The target is a 2',5' RNA ligase family protein from Eubacteriales.

Target sequence: MRYVIVCLIKGEALEYHEKLVSDICKRFNVKRQRLPAHFTIKAPFESDDIQEIEKITEEFCHNNRPTSIVISNFGFFRESVIFMDIKASKECIAVNKHYIDLLKTVSGLEWKRNEGGNKVFHCTLVTKLFPDKFHSIWNYVSNFECNFKTEFDNISILKWDKDRWVNFKEYTFKDRL

Starting minibinder sequence: QREREPSAAEQEMLFLELYEMLQEVGSDSPEARQLRALMERHIAAKDFDLADAEWDYIQAALQRIVEASQ

Predicted starting complex, target first:
Amino acid sequence: MRYVIVCLIKGEALEYHEKLVSDICKRFNVKRQRLPAHFTIKAPFESDDIQEIEKITEEFCHNNRPTSIVISNFGFFRESVIFMDIKASKECIAVNKHYIDLLKTVSGLEWKRNEGGNKVFHCTLVTKLFPDKFHSIWNYVSNFECNFKTEFDNISILKWDKDRWVNFKEYTFKDRL
Amino acid sequence: QREREPSAAEQEMLFLELYEMLQEVGSDSPEARQLRALMERHIAAKDFDLADAEWDYIQAALQRIVEASQ
Repeated sequence: MRYVIVCLIKGEALEYHEKLVSDICKRFNVKRQRLPAHFTIKAPFESDDIQEIEKITEEFCHNNRPTSIVISNFGFFRESVIFMDIKASKECIAVNKHYIDLLKTVSGLEWKRNEGGNKVFHCTLVTKLFPDKFHSIWNYVSNFECNFKTEFDNISILKWDKDRWVNFKEYTFKDRL
Repeated sequence: QREREPSAAEQEMLFLELYEMLQEVGSDSPEARQLRALMERHIAAKDFDLADAEWDYIQAALQRIVEASQ
């Protein structure tokens, strides 16, 4: 089974993302990414038994609270990926690192070179672009207003099912009291 | 408004998305077979930290394959 661990983006930032992605895909005739609006916590991995990760994640979310992020303007990777840029609070960075450190105790979990090091928090709009279409889309979107205060408020495990990522389990951080 | 340096996670996700595009095209041309073999070696080795020239080759080869299939 193939999994990825993400924070799902919610609220008005999600609504903005859905509208903008729909507009880009229609206007430029590009395929929608097969993931919901998110930022990645743990890169895709194979596992025959996800139960240890589920238990770690459930307990972690029970013992931690939401932390602040700001979605602010746009960025890109390699003329291929355009995204909403995320400025994570100091607290968000620390909570994310703590969760990653717990995942590193899981025997047999795959880790990429430098995974868990410097991280660009981002929420992808479109991916798999070739340079001509990349530049057209970038010129279209890069000056739009994009500024949202929201939270790292969930850790969600997505599972690959045939041709798409499906929500397997979503763990919400404990509400502030 | 700016170019960012991708992490290992972003590089892997982009690589796997390009590989899925190659598989969806379903081309059996010599170039498609060569690109598939190259990409499958990286996937098997779990090595997605490619030099820029190799990323450029993969992207250009995939674009040619997609355009030839249309």

All structures and effects described here come from a prediction model rather than from measurement, so real binding may differ.

The first candidate carries R2->N in the binder's N-terminal loop, where the arginine pairs backbone to backbone with target F76 and forms a salt bridge with target D85. It is predicted to bind much better and becomes the working design. N2 keeps the pairing, hydrogen bonds to the target's F74 backbone and rests against F76 and W138. The short amide may anchor the loop more snugly, although the binder also shifts as a whole.

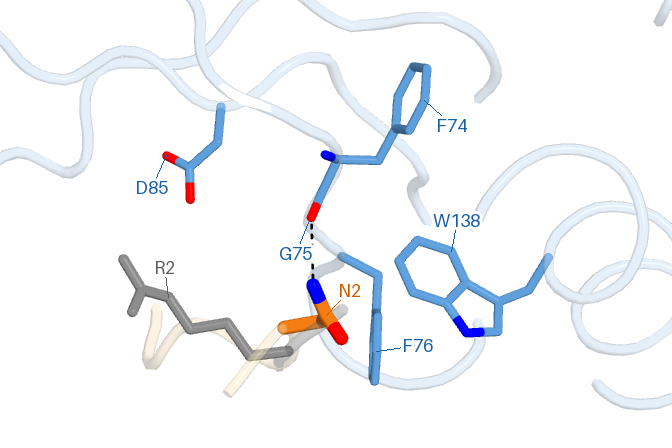
R2->N, with the old side chain in gray, the new one in orange, and target residues including F74, F76, D85 and W138 in blue. These views use one predicted model apiece and draw its polar contacts as dashes; the text counts only contacts that most of the models share.

E12->G, in helix 1, replaces a glutamate that lies against target K112 and hydrogen bonds to the backbone of R113. Predicted binding is much worse. G12 only grazes K112, so the likely cost is the lost hydrogen bond, perhaps compounded by glycine's tendency to loosen a helix.

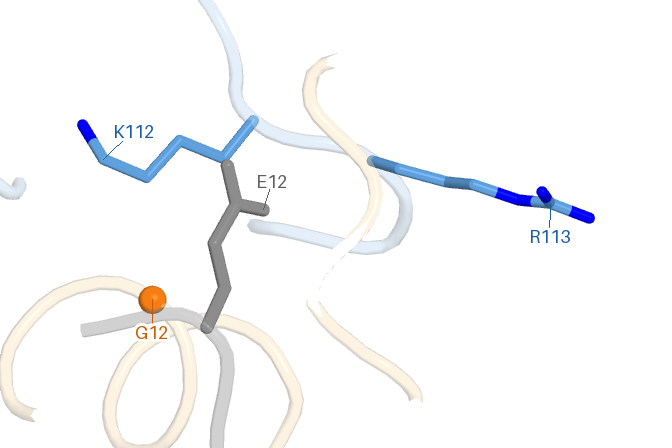
E12->G beside target K112 and R113.

The next candidate changes the same glutamate with E12->Q and adds L62->F in helix 3, where the leucine touches target F130. It is predicted to bind much worse. Q12 and F62 still meet K112 and F130, respectively, but the bond to the R113 backbone is gone. A neutral amide may be a poorer acceptor there than a carboxylate, though F62 could also contribute.

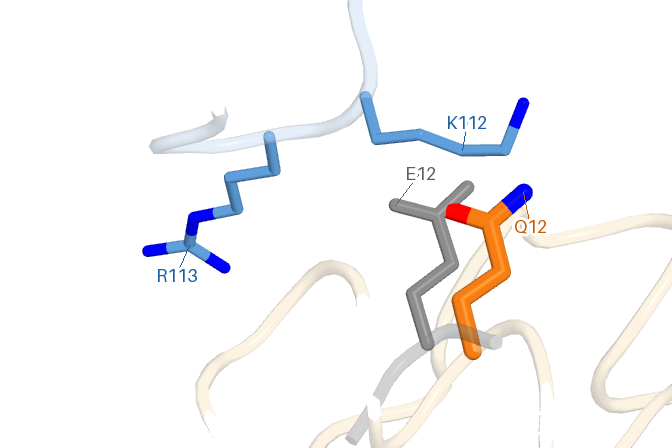
E12->Q beside target K112 and R113.

Q11->G and E17->Q both fall in helix 1. Q11 only brushes target R78, while E17 hydrogen bonds to target T127 and leans on K128. The pair makes predicted binding much worse. G11 has no lasting contact, and Q17 keeps K128 but loses T127. That loss may matter when nothing replaces it, or the glycine may weaken the helix.

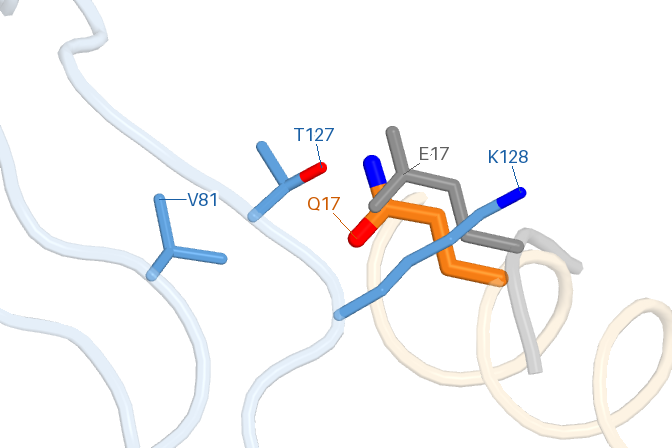
E17->Q near target V81, T127 and K128.

E17->M replaces that same partner of T127 and K128, together with D49->E at a loop position with no consistent target contact. This candidate is predicted to bind better, and both mutations enter the working design. M17 also gives up T127, but it reaches target V81 as well as K128, while E49 stays unengaged. Added nonpolar contact plausibly outweighs the lost hydrogen bond, although neither mutation is tested alone.

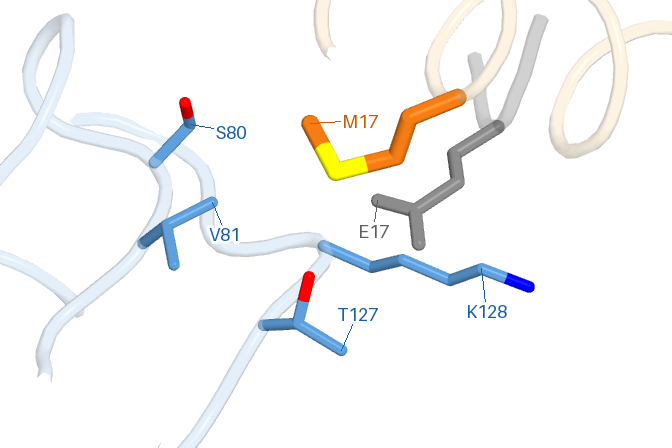
E17->M among target S80, V81, T127 and K128.

E3->V changes a loop residue resting on target F76. It comes with E10->R in helix 1, where the glutamate sits against target F77, K119 and V120 and hydrogen bonds to the V120 backbone. The candidate is predicted to bind much worse. V3 loses contact, R10 retains only F77, and the loop's backbone pairing with F76 comes apart. An arginine side chain cannot stand in as an acceptor, which may explain part of the loss.

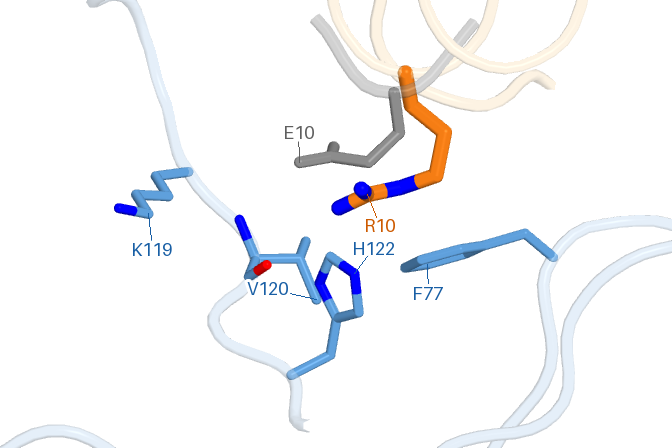
E10->R among target F77, K119, V120 and H122.

Further along helix 1, M13->K alters a residue touching target F77, and E24->D shortens one that forms a salt bridge with target K128. Binding is predicted to be much worse. K13 leaves F77 and merely skims target T40, while D24 has no stable partner. Aspartate is probably too short for the bridge, and a charge may be unwelcome near the F77 ring.

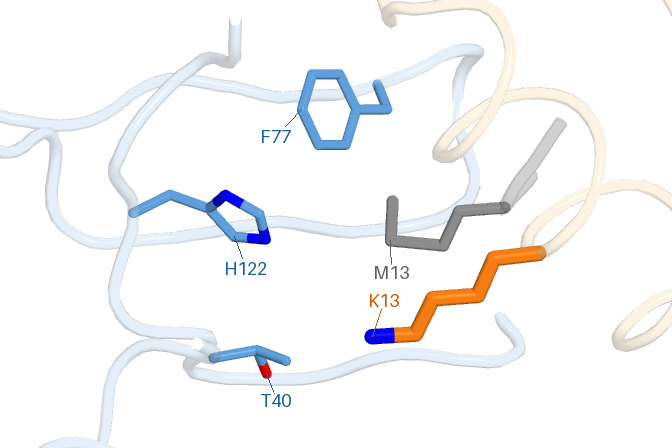
M13->K near target T40, F77 and H122.

Another candidate combines L14->I in helix 1 with L62->F. The original leucines contact the target at F77 and R78, and at F130, respectively. The prediction is for much worse binding. I14 keeps only F77, F62 stays on F130, and binder E12 loses its bonds to the backbone of target R113 and N114. Either the beta-branched isoleucine or the bulkier ring could be changing how the helices sit.

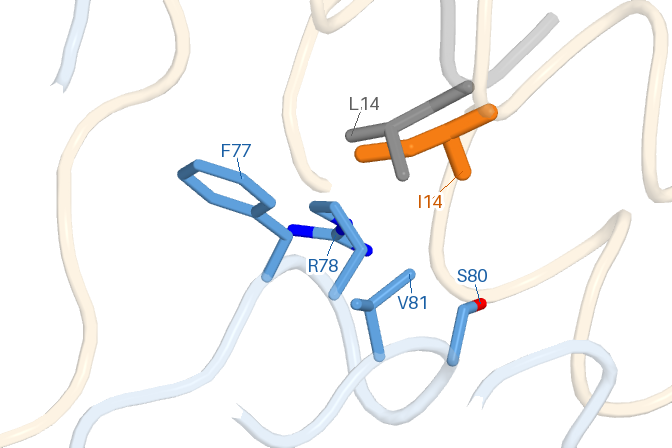
L14->I near target F77, R78, S80 and V81.

A8->G and E10->N lie early in helix 1, where A8 touches target N114 and E10 engages target F77, K119 and V120. Together they are predicted to make binding much worse. G8 hardly reaches N114, and N10 keeps F77 and the V120 backbone bond but loses K119. Glutamate's length and charge may matter beyond that bond, though glycine could also fray the helix.

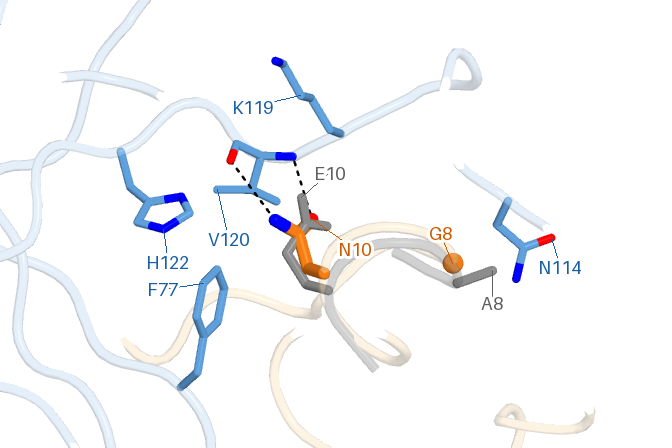
E10->N and A8->G with target F77, N114, K119 and V120.

L16->P replaces a helix 1 residue lying against target K112, and Q63->A a helix 3 residue lying against target F130. This candidate is predicted to bind much worse. Neither new residue holds a contact with the target. Proline also lacks the backbone NH that a helix relies on, so it may distort helix 1.

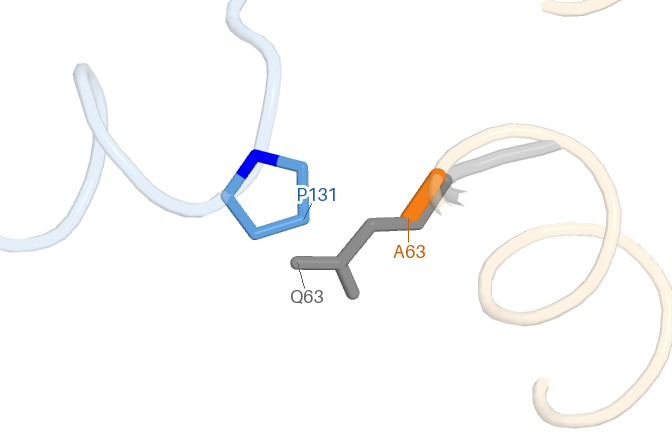
Q63->A near target P131, with the old binder overlaid on the new pose.

L16->Y changes the same neighbor of K112, alongside W55->Y in helix 3, where the tryptophan rests on target R78. Predicted binding is better, and the working design takes up both mutations. The tyrosines preserve those contacts, and Y55 adds a hydrogen bond to target S80. Binder M17 also moves from target V81 to S80. A ring with a hydroxyl seems to suit the polar patch at R78 and S80, but Y16 may share the credit.

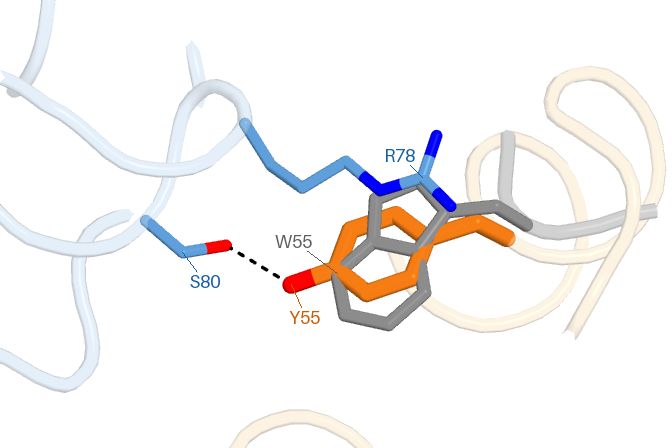
W55->Y beside target R78 and S80.

Y55->L, on its own, replaces the tyrosine that now contacts R78 and S80. The candidate is predicted to bind worse. L55 still touches R78 but has no side-chain group to bond with S80, suggesting that the hydroxyl, the flat ring or both are useful here.

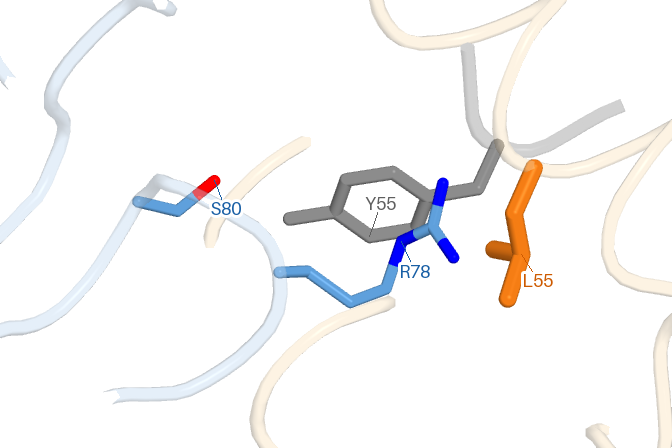
Y55->L beside target R78 and S80.

Y55->F removes just that hydroxyl. It is paired with E12->R, at a glutamate that by now contacts target K112 and hydrogen bonds to R113 and N114. Binding is predicted to be much worse, and the binder docks differently. R12 has no settled contact, while F55 lies against target S80, V81 and K128. The charge reversal beside K112 and R113 is a likely cause, but it cannot be separated from the loss of the hydroxyl.

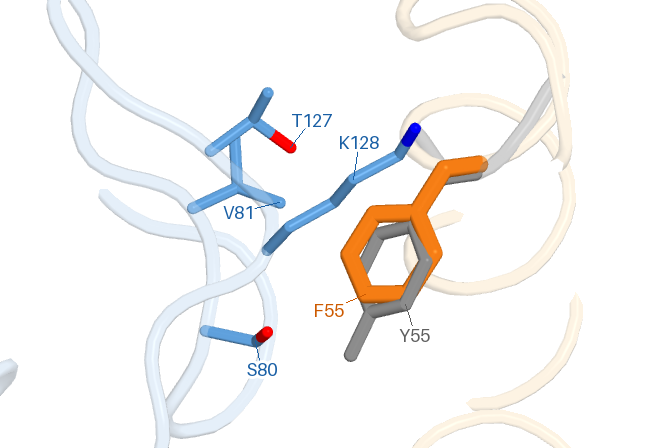
Y55->F near target S80, V81, T127 and K128, with the old binder overlaid on the new pose.

M13->Q and L62->I change residues that touch target F77 and F130, respectively. Predicted binding is about the same, so the working design stays as it is. Q13 loses its hold on F77, while I62 keeps F130. Unless the mutations offset each other, the methionine's contact appears dispensable and position 62 accepts another aliphatic residue.

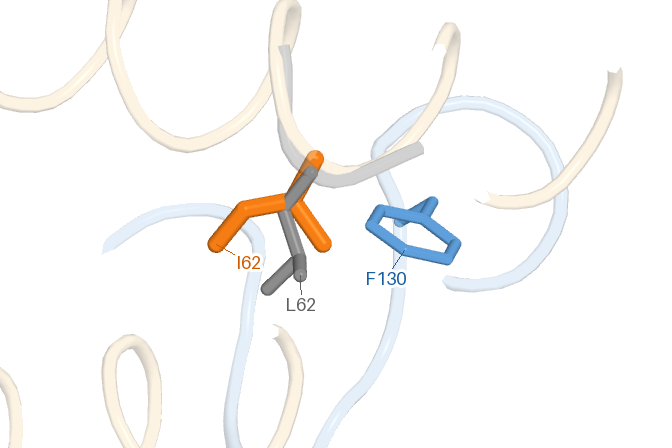
L62->I beside target F130.

A8->V enlarges the residue next to target N114, while E10->K reverses the charge facing target F77, K119 and V120. The candidate is predicted to bind much worse. V8 touches target R113 as well as N114, but K10 only brushes V120 and H122 and loses the backbone bond. This again suggests a preference for glutamate at position 10, although every change there comes with a second mutation.

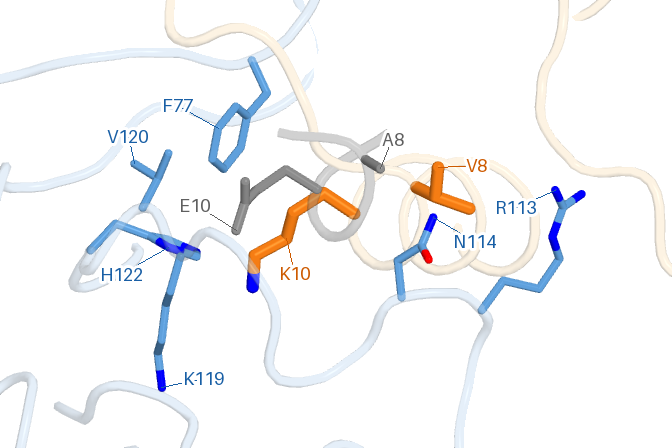
E10->K and A8->V with target F77, R113, N114, K119, V120 and H122.

The best design overall carries R2->N, L16->Y, E17->M, D49->E and W55->Y. It is predicted to bind much better than the starting design, with a confidently modelled interface.

Final sequence: QNEREPSAAEQEMLFYMLYEMLQEVGSDSPEARQLRALMERHIAAKDFELADAEYDYIQAALQRIVEASQ

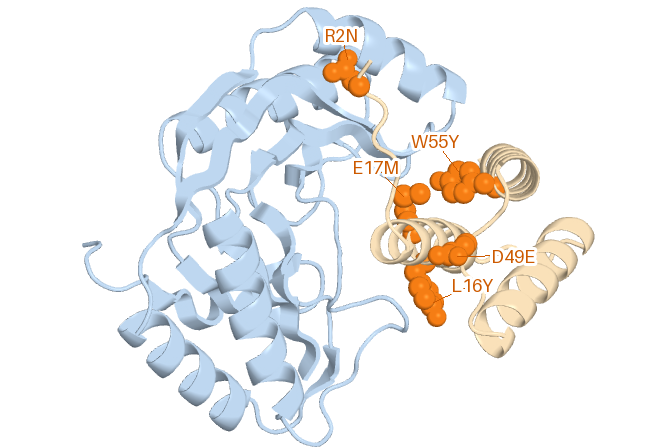
The whole final complex, with the target in pale blue, the binder in pale orange, and side chains that differ from the start as orange spheres.

For this target, the predictions favor an N-terminal loop that pairs with the backbone of target F76, with asparagine at binder position 2 reaching F74 and W138. In helix 1, they favor glutamates at 10 and 12, which hydrogen bond to the target backbone at V120 and at R113 and N114. Methionine at 17 and glutamate at 24 suit the surface around target K128, leucine at 14 covers F77, and tyrosine or leucine at 16 meets K112. In helix 3, they favor tyrosine at 55 against target R78 and S80, with an aliphatic residue at 62 and glutamine at 63 on F130.

The changes to avoid, mostly inferred from paired mutations, are glycine or proline in helix 1, neutral or positive residues at 10 and 12, lysine at 13, isoleucine at 14, a shorter acid at 24, leucine at 55 and phenylalanine at 62.